# Mutating an antibody Fv against a DUF4160 protein

Our target was a small DUF4160 domain-containing protein from Hyphomicrobiales. Its site combined a short helix and the loop after it with neighbouring strands and loops rich in arginine.

The target sequence: MPTIFEWKGWKFLFFSLDRGEPPHVHVRKDRKELKLWLDPVRVAYNRRVPDHEVNAIVDVVNEHQKEFVDAWNRYFG

The starting Fv: VH: QVQLVQSGAEVKKPGSSVKVSCKASGYNFDYSLFSWVRQAPGQGLEWIGGIWAGSDVTNYNAKFQGRVTITVDKSTTTAYMELSSLRSEDTAVYFCARIDIGTPGKPFDVWGQGTTVTVSS VL: DIQMTQSPSSLSASVGDRVTITCKASQSVDYELAWYQQKPGKAPKFLIYAADELGSGVPDRFSGSGSGTDFTLTISSLQPEDFATYFCQQSDDLPLTFGQGTKLEIK

Predicted starting complex, target first:
Amino acid sequence: MPTIFEWKGWKFLFFSLDRGEPPHVHVRKDRKELKLWLDPVRVAYNRRVPDHEVNAIVDVVNEHQKEFVDAWNRYFG
Amino acid sequence: QVQLVQSGAEVKKPGSSVKVSCKASGYNFDYSLFSWVRQAPGQGLEWIGGIWAGSDVTNYNAKFQGRVTITVDKSTTTAYMELSSLRSEDTAVYFCARIDIGTPGKPFDVWGQGTTVTVSS
Amino acid sequence: DIQMTQSPSSLSASVGDRVTITCKASQSVDYELAWYQQKPGKAPKFLIYAADELGSGVPDRFSGSGSGTDFTLTISSLQPEDFATYFCQQSDDLPLTFGQGTKLEIK
Repeated sequence: MPTIFEWKGWKFLFFSLDRGEPPHVHVRKDRKELKLWLDPVRVAYNRRVPDHEVNAIVDVVNEHQKEFVDAWNRYFG
Repeated sequence: QVQLVQSGAEVKKPGSSVKVSCKASGYNFDYSLFSWVRQAPGQGLEWIGGIWAGSDVTNYNAKFQGRVTITVDKSTTTAYMELSSLRSEDTAVYFCARIDIGTPGKPFDVWGQGTTVTVSS
Repeated sequence: DIQMTQSPSSLSASVGDRVTITCKASQSVDYELAWYQQKPGKAPKFLIYAADELGSGVPDRFSGSGSGTDFTLTISSLQPEDFATYFCQQSDDLPLTFGQGTKLEIK
């Protein structure tokens, strides 16, 4: 629901029902979606995201990992 | 494969409470959200609330906040819903349903058979 | 709360017909939309998730489309076992909400 970050047209967001799961982020563009756990960063699932875009998104999430975990804790904490 | 088996039908008086159980069999209990959804006779579906089995975190529909308690017992892989201060309009079939955290879009992909709760004086 | 409104409330159709059911959300739910089939006396059965993804074991005559506020469930060639009530459901925000249902009857 809330978008916590944007990068090259990709939206990084949390859903209200995510409260209670381990920290993660949904990364969406059009009909493409990647769910990434944040501790450690790894792919939970991939919907229609090509490998080269997955790799780029994982790099972005690794670079901002602490920021996203802090956002998770602020939003659900 | 996951199955959800619910406790049997209940007849209750107004003002009382009911506790419905939902036994999950299979694997993935800790990676599931167990929700309760009810359906009054001839009516649609209404989400009551749910619980993440791994964290015990609950989410309730505000309509039921204060009257409902949803719990899990990990040792028996059973979810429970207790609804108190029952009224005649609480007469419905109560379903438990499951979301797997690994499934995109969070659909209710497994449903219990339903438990009929009748509230009458 | 996000209201989900289905159209039509009921329809009659024959085996072999193409059937379209619509679902409208009171605000954008992106593609956080599922479809369920329910027969009398039974629990709902999961059909479609994420607006257009077919559930495991669901016949390919079922399809979903849409995003935002407007969604469609299509049955391309109606079979006798498809006569049921169909519900849409949004999972974008709490509380989770269902459409009022569309009853599909045999003509």

Every structure and binding outcome here was predicted by computer, and none was measured. H: and L: mark the antibody's heavy and light chains, and target residues have no prefix. Numbering runs sequentially along each chain. Each variant was compared with the template, the best design up to that point.

## H:I101P

We begin in CDR-H3, where H:I101 rested against E21 and W37 and hydrogen-bonded to K35 through its backbone. With proline there, engagement with the target likely remained steady, so the template stood. The hydrogen bond survived and the packing went, perhaps offset by L:E53 settling against R47.

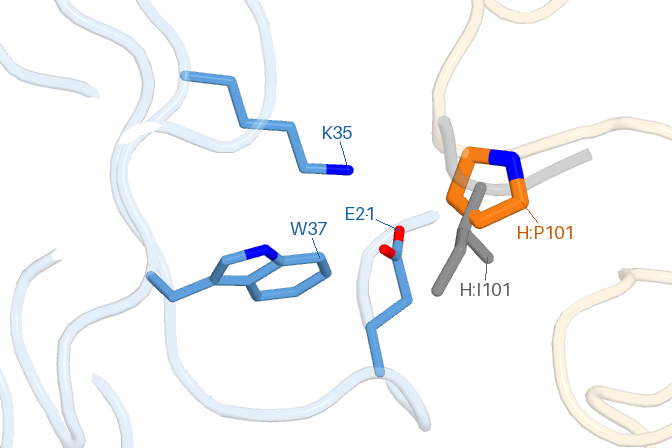
H:I101P beside E21, K35 and W37, with the old side chain gray, the new one orange and target residues blue. In every panel, a dashed line is a polar contact in that particular model; some don't hold up in repeat predictions, and the text doesn't count them.

## H:V57K

In CDR-H2, H:V57 lay against R19 and G20. With lysine in its place, the template was expected to be matched as a binder, and was kept. Lysine touched only G20, suggesting that this position's contact with R19 was dispensable.

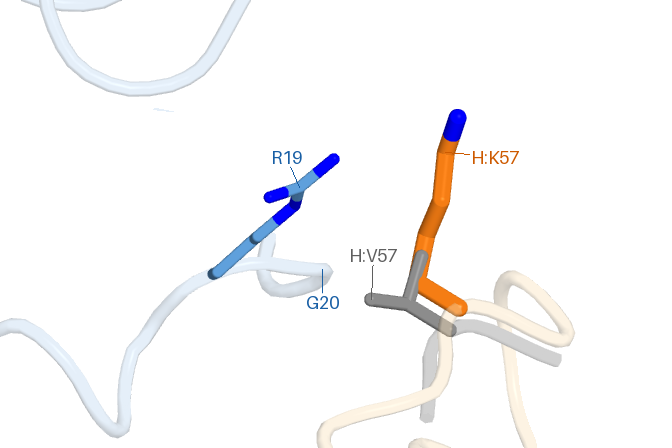
H:V57K beside R19 and G20.

## H:W52R

Nearby, H:W52 hydrogen-bonded to the backbone of L17 and R19 and covered G20 and E21. In the model, arginine appeared to have little effect on binding and was not adopted. It preserved those contacts and formed a salt bridge with E21, but H:K106 lost its own, so one bridge probably just replaced another.

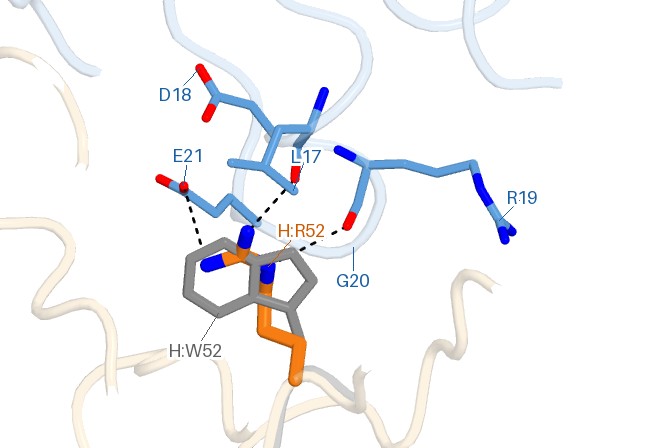
H:W52R beside the target stretch from L17 to E21.

## L:D52N

Over in CDR-L2, L:D52 formed salt bridges with R31 and R48. The asparagine form was predicted to perform on a par with the template, which stayed. The neutral amide only grazed R31 and R47, so those bridges may have contributed little, as often happens when water competes for charges.

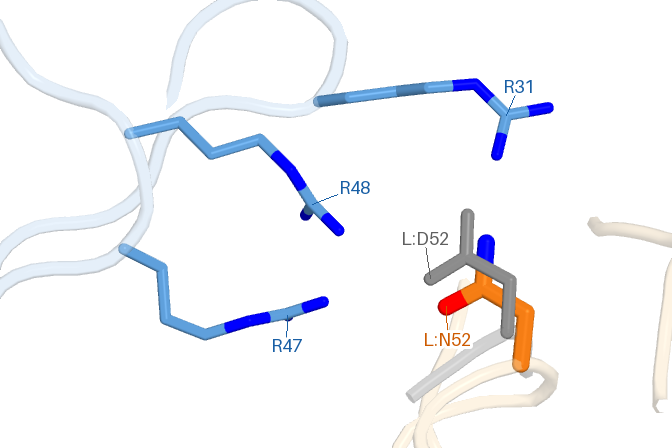
L:D52N with R31, R47 and R48.

## H:S55N

Back in CDR-H2, H:S55 sat against G20 and hydrogen-bonded to its backbone. The asparagine variant's predicted affinity was maintained, and serine stayed. Asparagine made the same contacts, presumably because either small polar side chain can donate that bond.

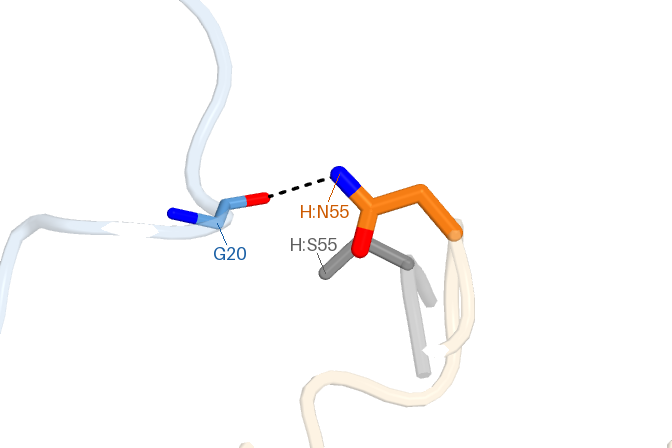
H:S55N beside G20.

## H:G102A

H:G102, in CDR-H3, just brushed Y45. With alanine, modelled engagement likely held steady, leaving the template unchanged. Alanine also scarcely reached Y45; one methyl group was probably too little to make a useful contact.

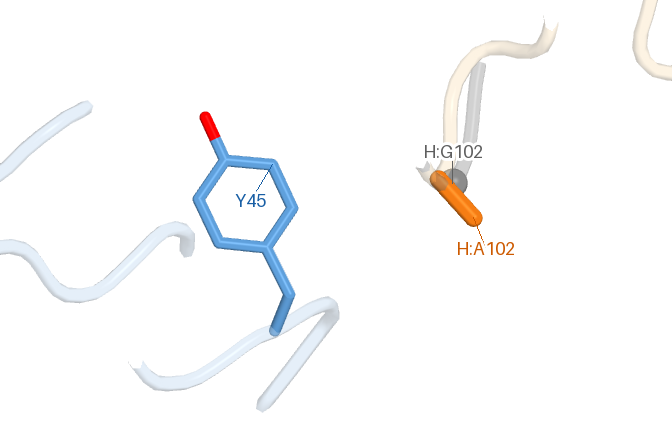
H:G102A near Y45.

## H:L33Y

In CDR-H1, H:L33 leaned on the target's L17. With tyrosine there, the template was expected to be outperformed, and this variant replaced it. Tyrosine still met L17, while L:L96 lost that contact and L:E53 gained packing against R47. The broad ring may have covered the hydrophobic leucine better, though the contacts alone did not explain the gain.

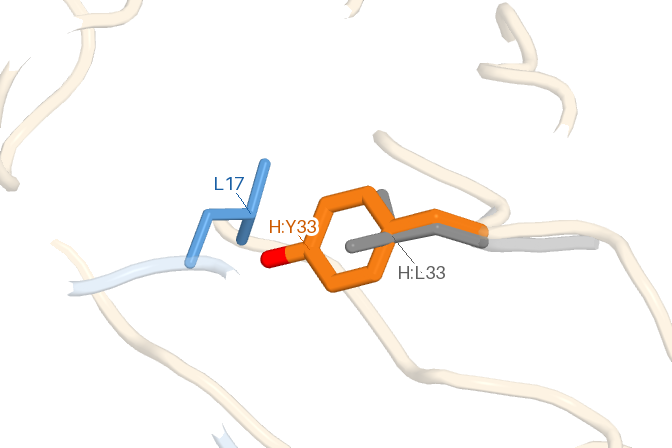
H:L33Y beside L17.

## L:E32I

L:E32, in CDR-L1, touched F15 and formed a salt bridge with R28. Isoleucine appeared to leave predicted binding unchanged and was not retained. It kept F15 but gave up the bridge, while L:Y31 traded its R31 contact for packing and a hydrogen bond with E33, possibly compensating.

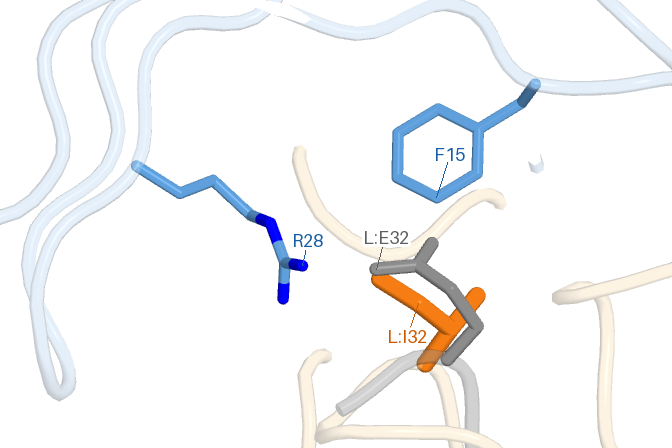
L:E32I with F15 and R28.

## H:D56G

H:D56, in CDR-H2, had no lasting contact with the target. The glycine form was computed to perform about as well as the template, which we kept. Glycine found no partner either, which probably explains the indifference.

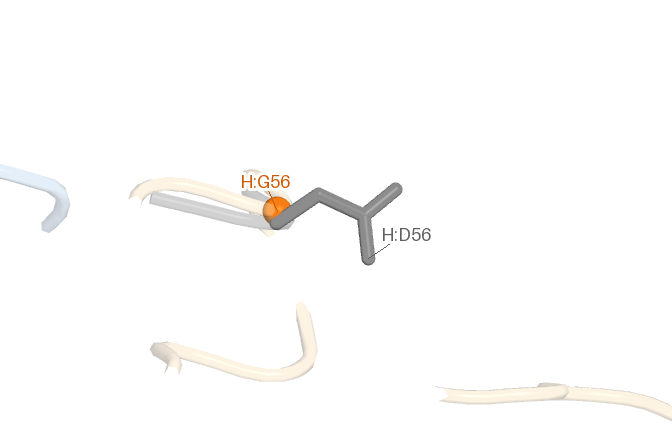
H:D56G, with no target residue close enough to draw.

## L:D92E

In CDR-L3, L:D92 skimmed M1, F15 and S16. The glutamate variant's computed affinity was maintained, so aspartate remained. The longer side chain reached M1, but a contact with a probably mobile chain end may be worth little.

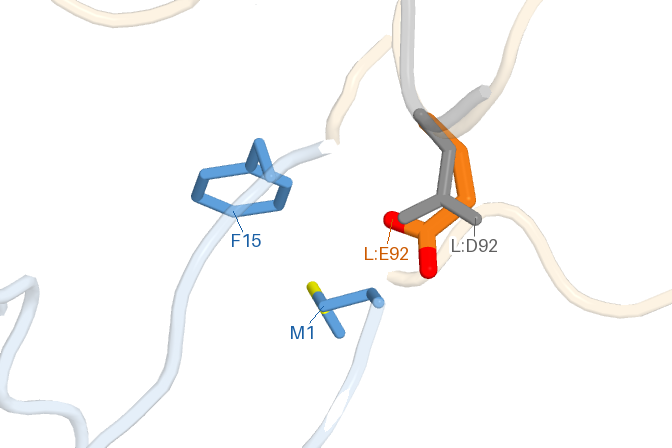
L:D92E near M1 and F15.

## L:A50E

L:A50, in CDR-L2, hydrogen-bonded to R31 through its backbone. With glutamate, predicted engagement likely stayed level, and the template held. Glutamate bridged to R28 and R47 and lay against the latter. However, the backbone bond went, the new charge sat near the acidic E33, and L:D52 lost its bridge to R48, so gains and costs plausibly cancelled.

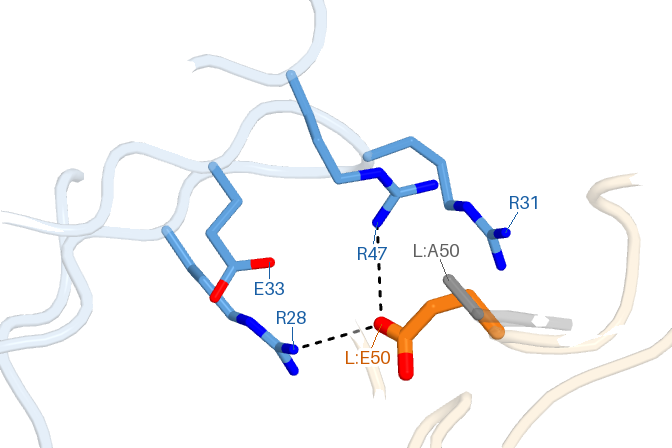
L:A50E among R28, R31, E33 and R47.

## H:I99E

At the start of CDR-H3, H:I99 made only glancing contact with L17. With glutamate substituted, the template was expected to be by far the better binder, and it stayed. The variant could not be placed reliably on the target, leaving no contacts to interpret. A charge here may have disrupted hydrophobic packing that supported the loop.

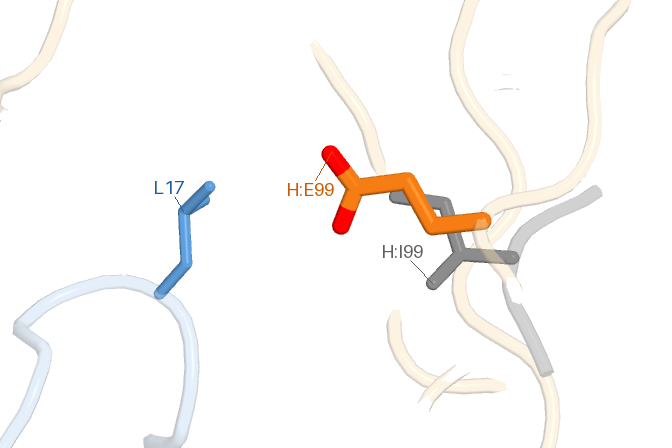
H:I99E near L17.

## H:K106N

Further along CDR-H3, H:K106 lay against L17 and formed salt bridges with D18 and E21, close to the like-charged K35. Asparagine appeared to impair predicted binding, so lysine was kept. The L17 contact survived but both bridges vanished, suggesting that the positive charge mattered.

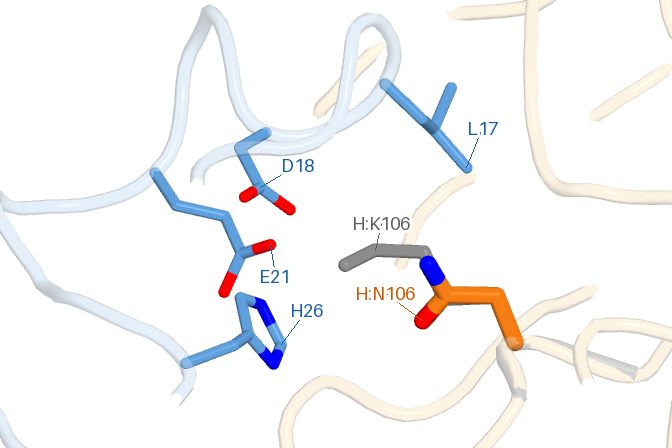
H:K106N with L17, D18, E21 and the target's H26.

## H:G102L

We return to H:G102, at the fringe of Y45, this time with leucine. That form was predicted to perform better than the template and took its place. Leucine nestled against A44, while L:E53 lost its packing with R47. The larger hydrophobic side chain probably buried surface that neither glycine nor alanine could reach.

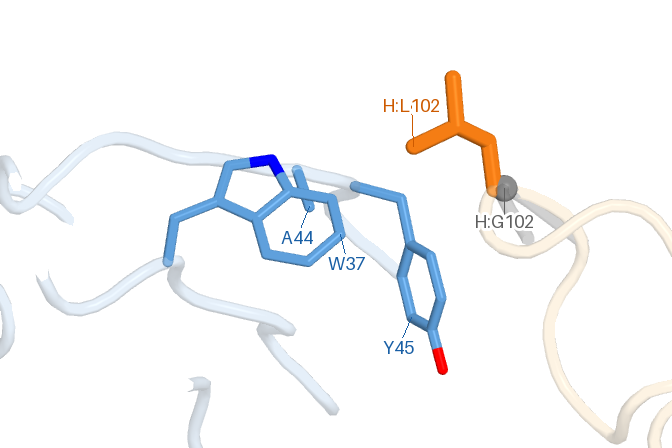
H:G102L with W37, A44 and Y45.

## H:I101P alongside H:Y33 and H:L102

H:I101 still touched E21 and W37, with its backbone bonded to K35, when proline was tried again. This variant's predicted affinity increased, making it the template. As before, proline kept only the K35 bond, and this time L:Y31 lost a hydrogen bond to the backbone of the target's D30. The contacts did not explain the improvement. Proline restricts the backbone, and perhaps that paid off only once there was a neighbouring leucine to hold in position.

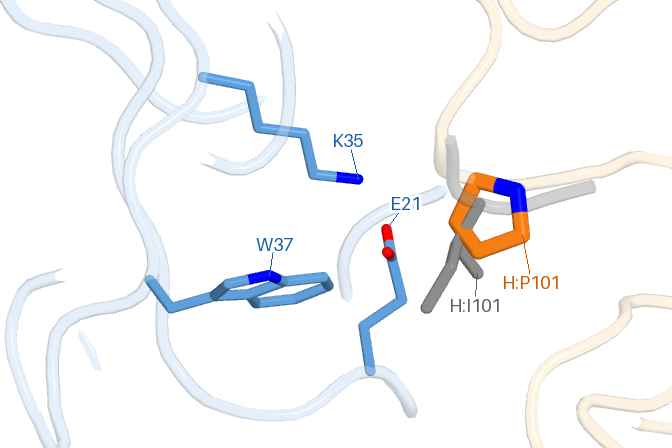
H:I101P with E21, K35 and W37.

## H:K106E

This mutation reversed the charge of H:K106, the partner of L17, D18 and E21. Modelled engagement likely faded, and the template was retained. Glutamate bridged to K35 and both touched and hydrogen-bonded to Y45, but it sat near D18 and E21. Exchanging two attractions for repulsions probably outweighed the new contacts.

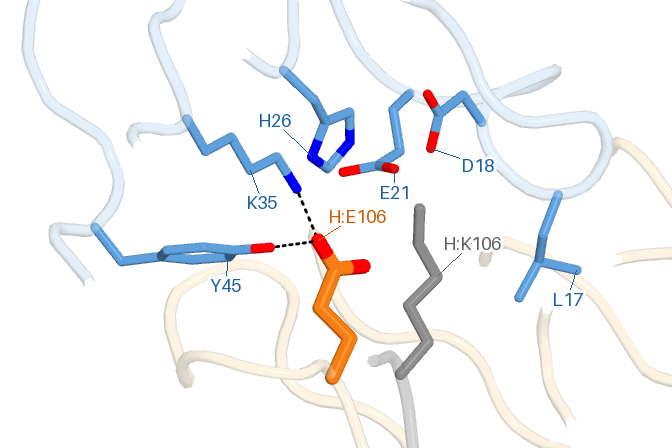
H:K106E among L17, D18, E21, K35 and Y45.

## H:L33Y, H:I101P and H:G102L together

The best design overall carried these three mutations and was predicted to bind far better than the starting Fv, with a confidently modelled interface.

Its sequence: VH: QVQLVQSGAEVKKPGSSVKVSCKASGYNFDYSYFSWVRQAPGQGLEWIGGIWAGSDVTNYNAKFQGRVTITVDKSTTTAYMELSSLRSEDTAVYFCARIDPLTPGKPFDVWGQGTTVTVSS VL: DIQMTQSPSSLSASVGDRVTITCKASQSVDYELAWYQQKPGKAPKFLIYAADELGSGVPDRFSGSGSGTDFTLTISSLQPEDFATYFCQQSDDLPLTFGQGTKLEIK

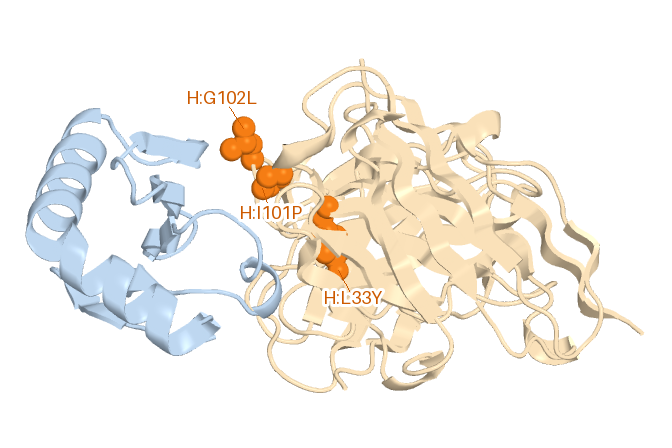
The whole final complex, with the target pale blue, the binder pale orange and side chains that differ from the start as orange spheres.

So what did this target want? The predictions favored a binder that surrounded L17, with tyrosine preferred to leucine at H:33, and that offered D18 and E21 a positive charge at H:106. They also favored a hydrophobic side chain at H:102 long enough to reach A44, with proline at H:101 once H:Y33 and H:L102 were present. Hydrogen-bond donors at H:52 and H:55 held the target backbone between L17 and G20, and each position accepted another donor.

The light chain faced R28, R31, R47 and R48 with acidic residues at L:30, L:32, L:52 and L:53. That side looked forgiving, since removing or adding a single acid, where tried, made little predicted difference.

What the predictions disfavored was neutralizing or reversing H:K106 and, above all, replacing the hydrophobic H:I99 with an acid, even though that isoleucine hardly touched the target.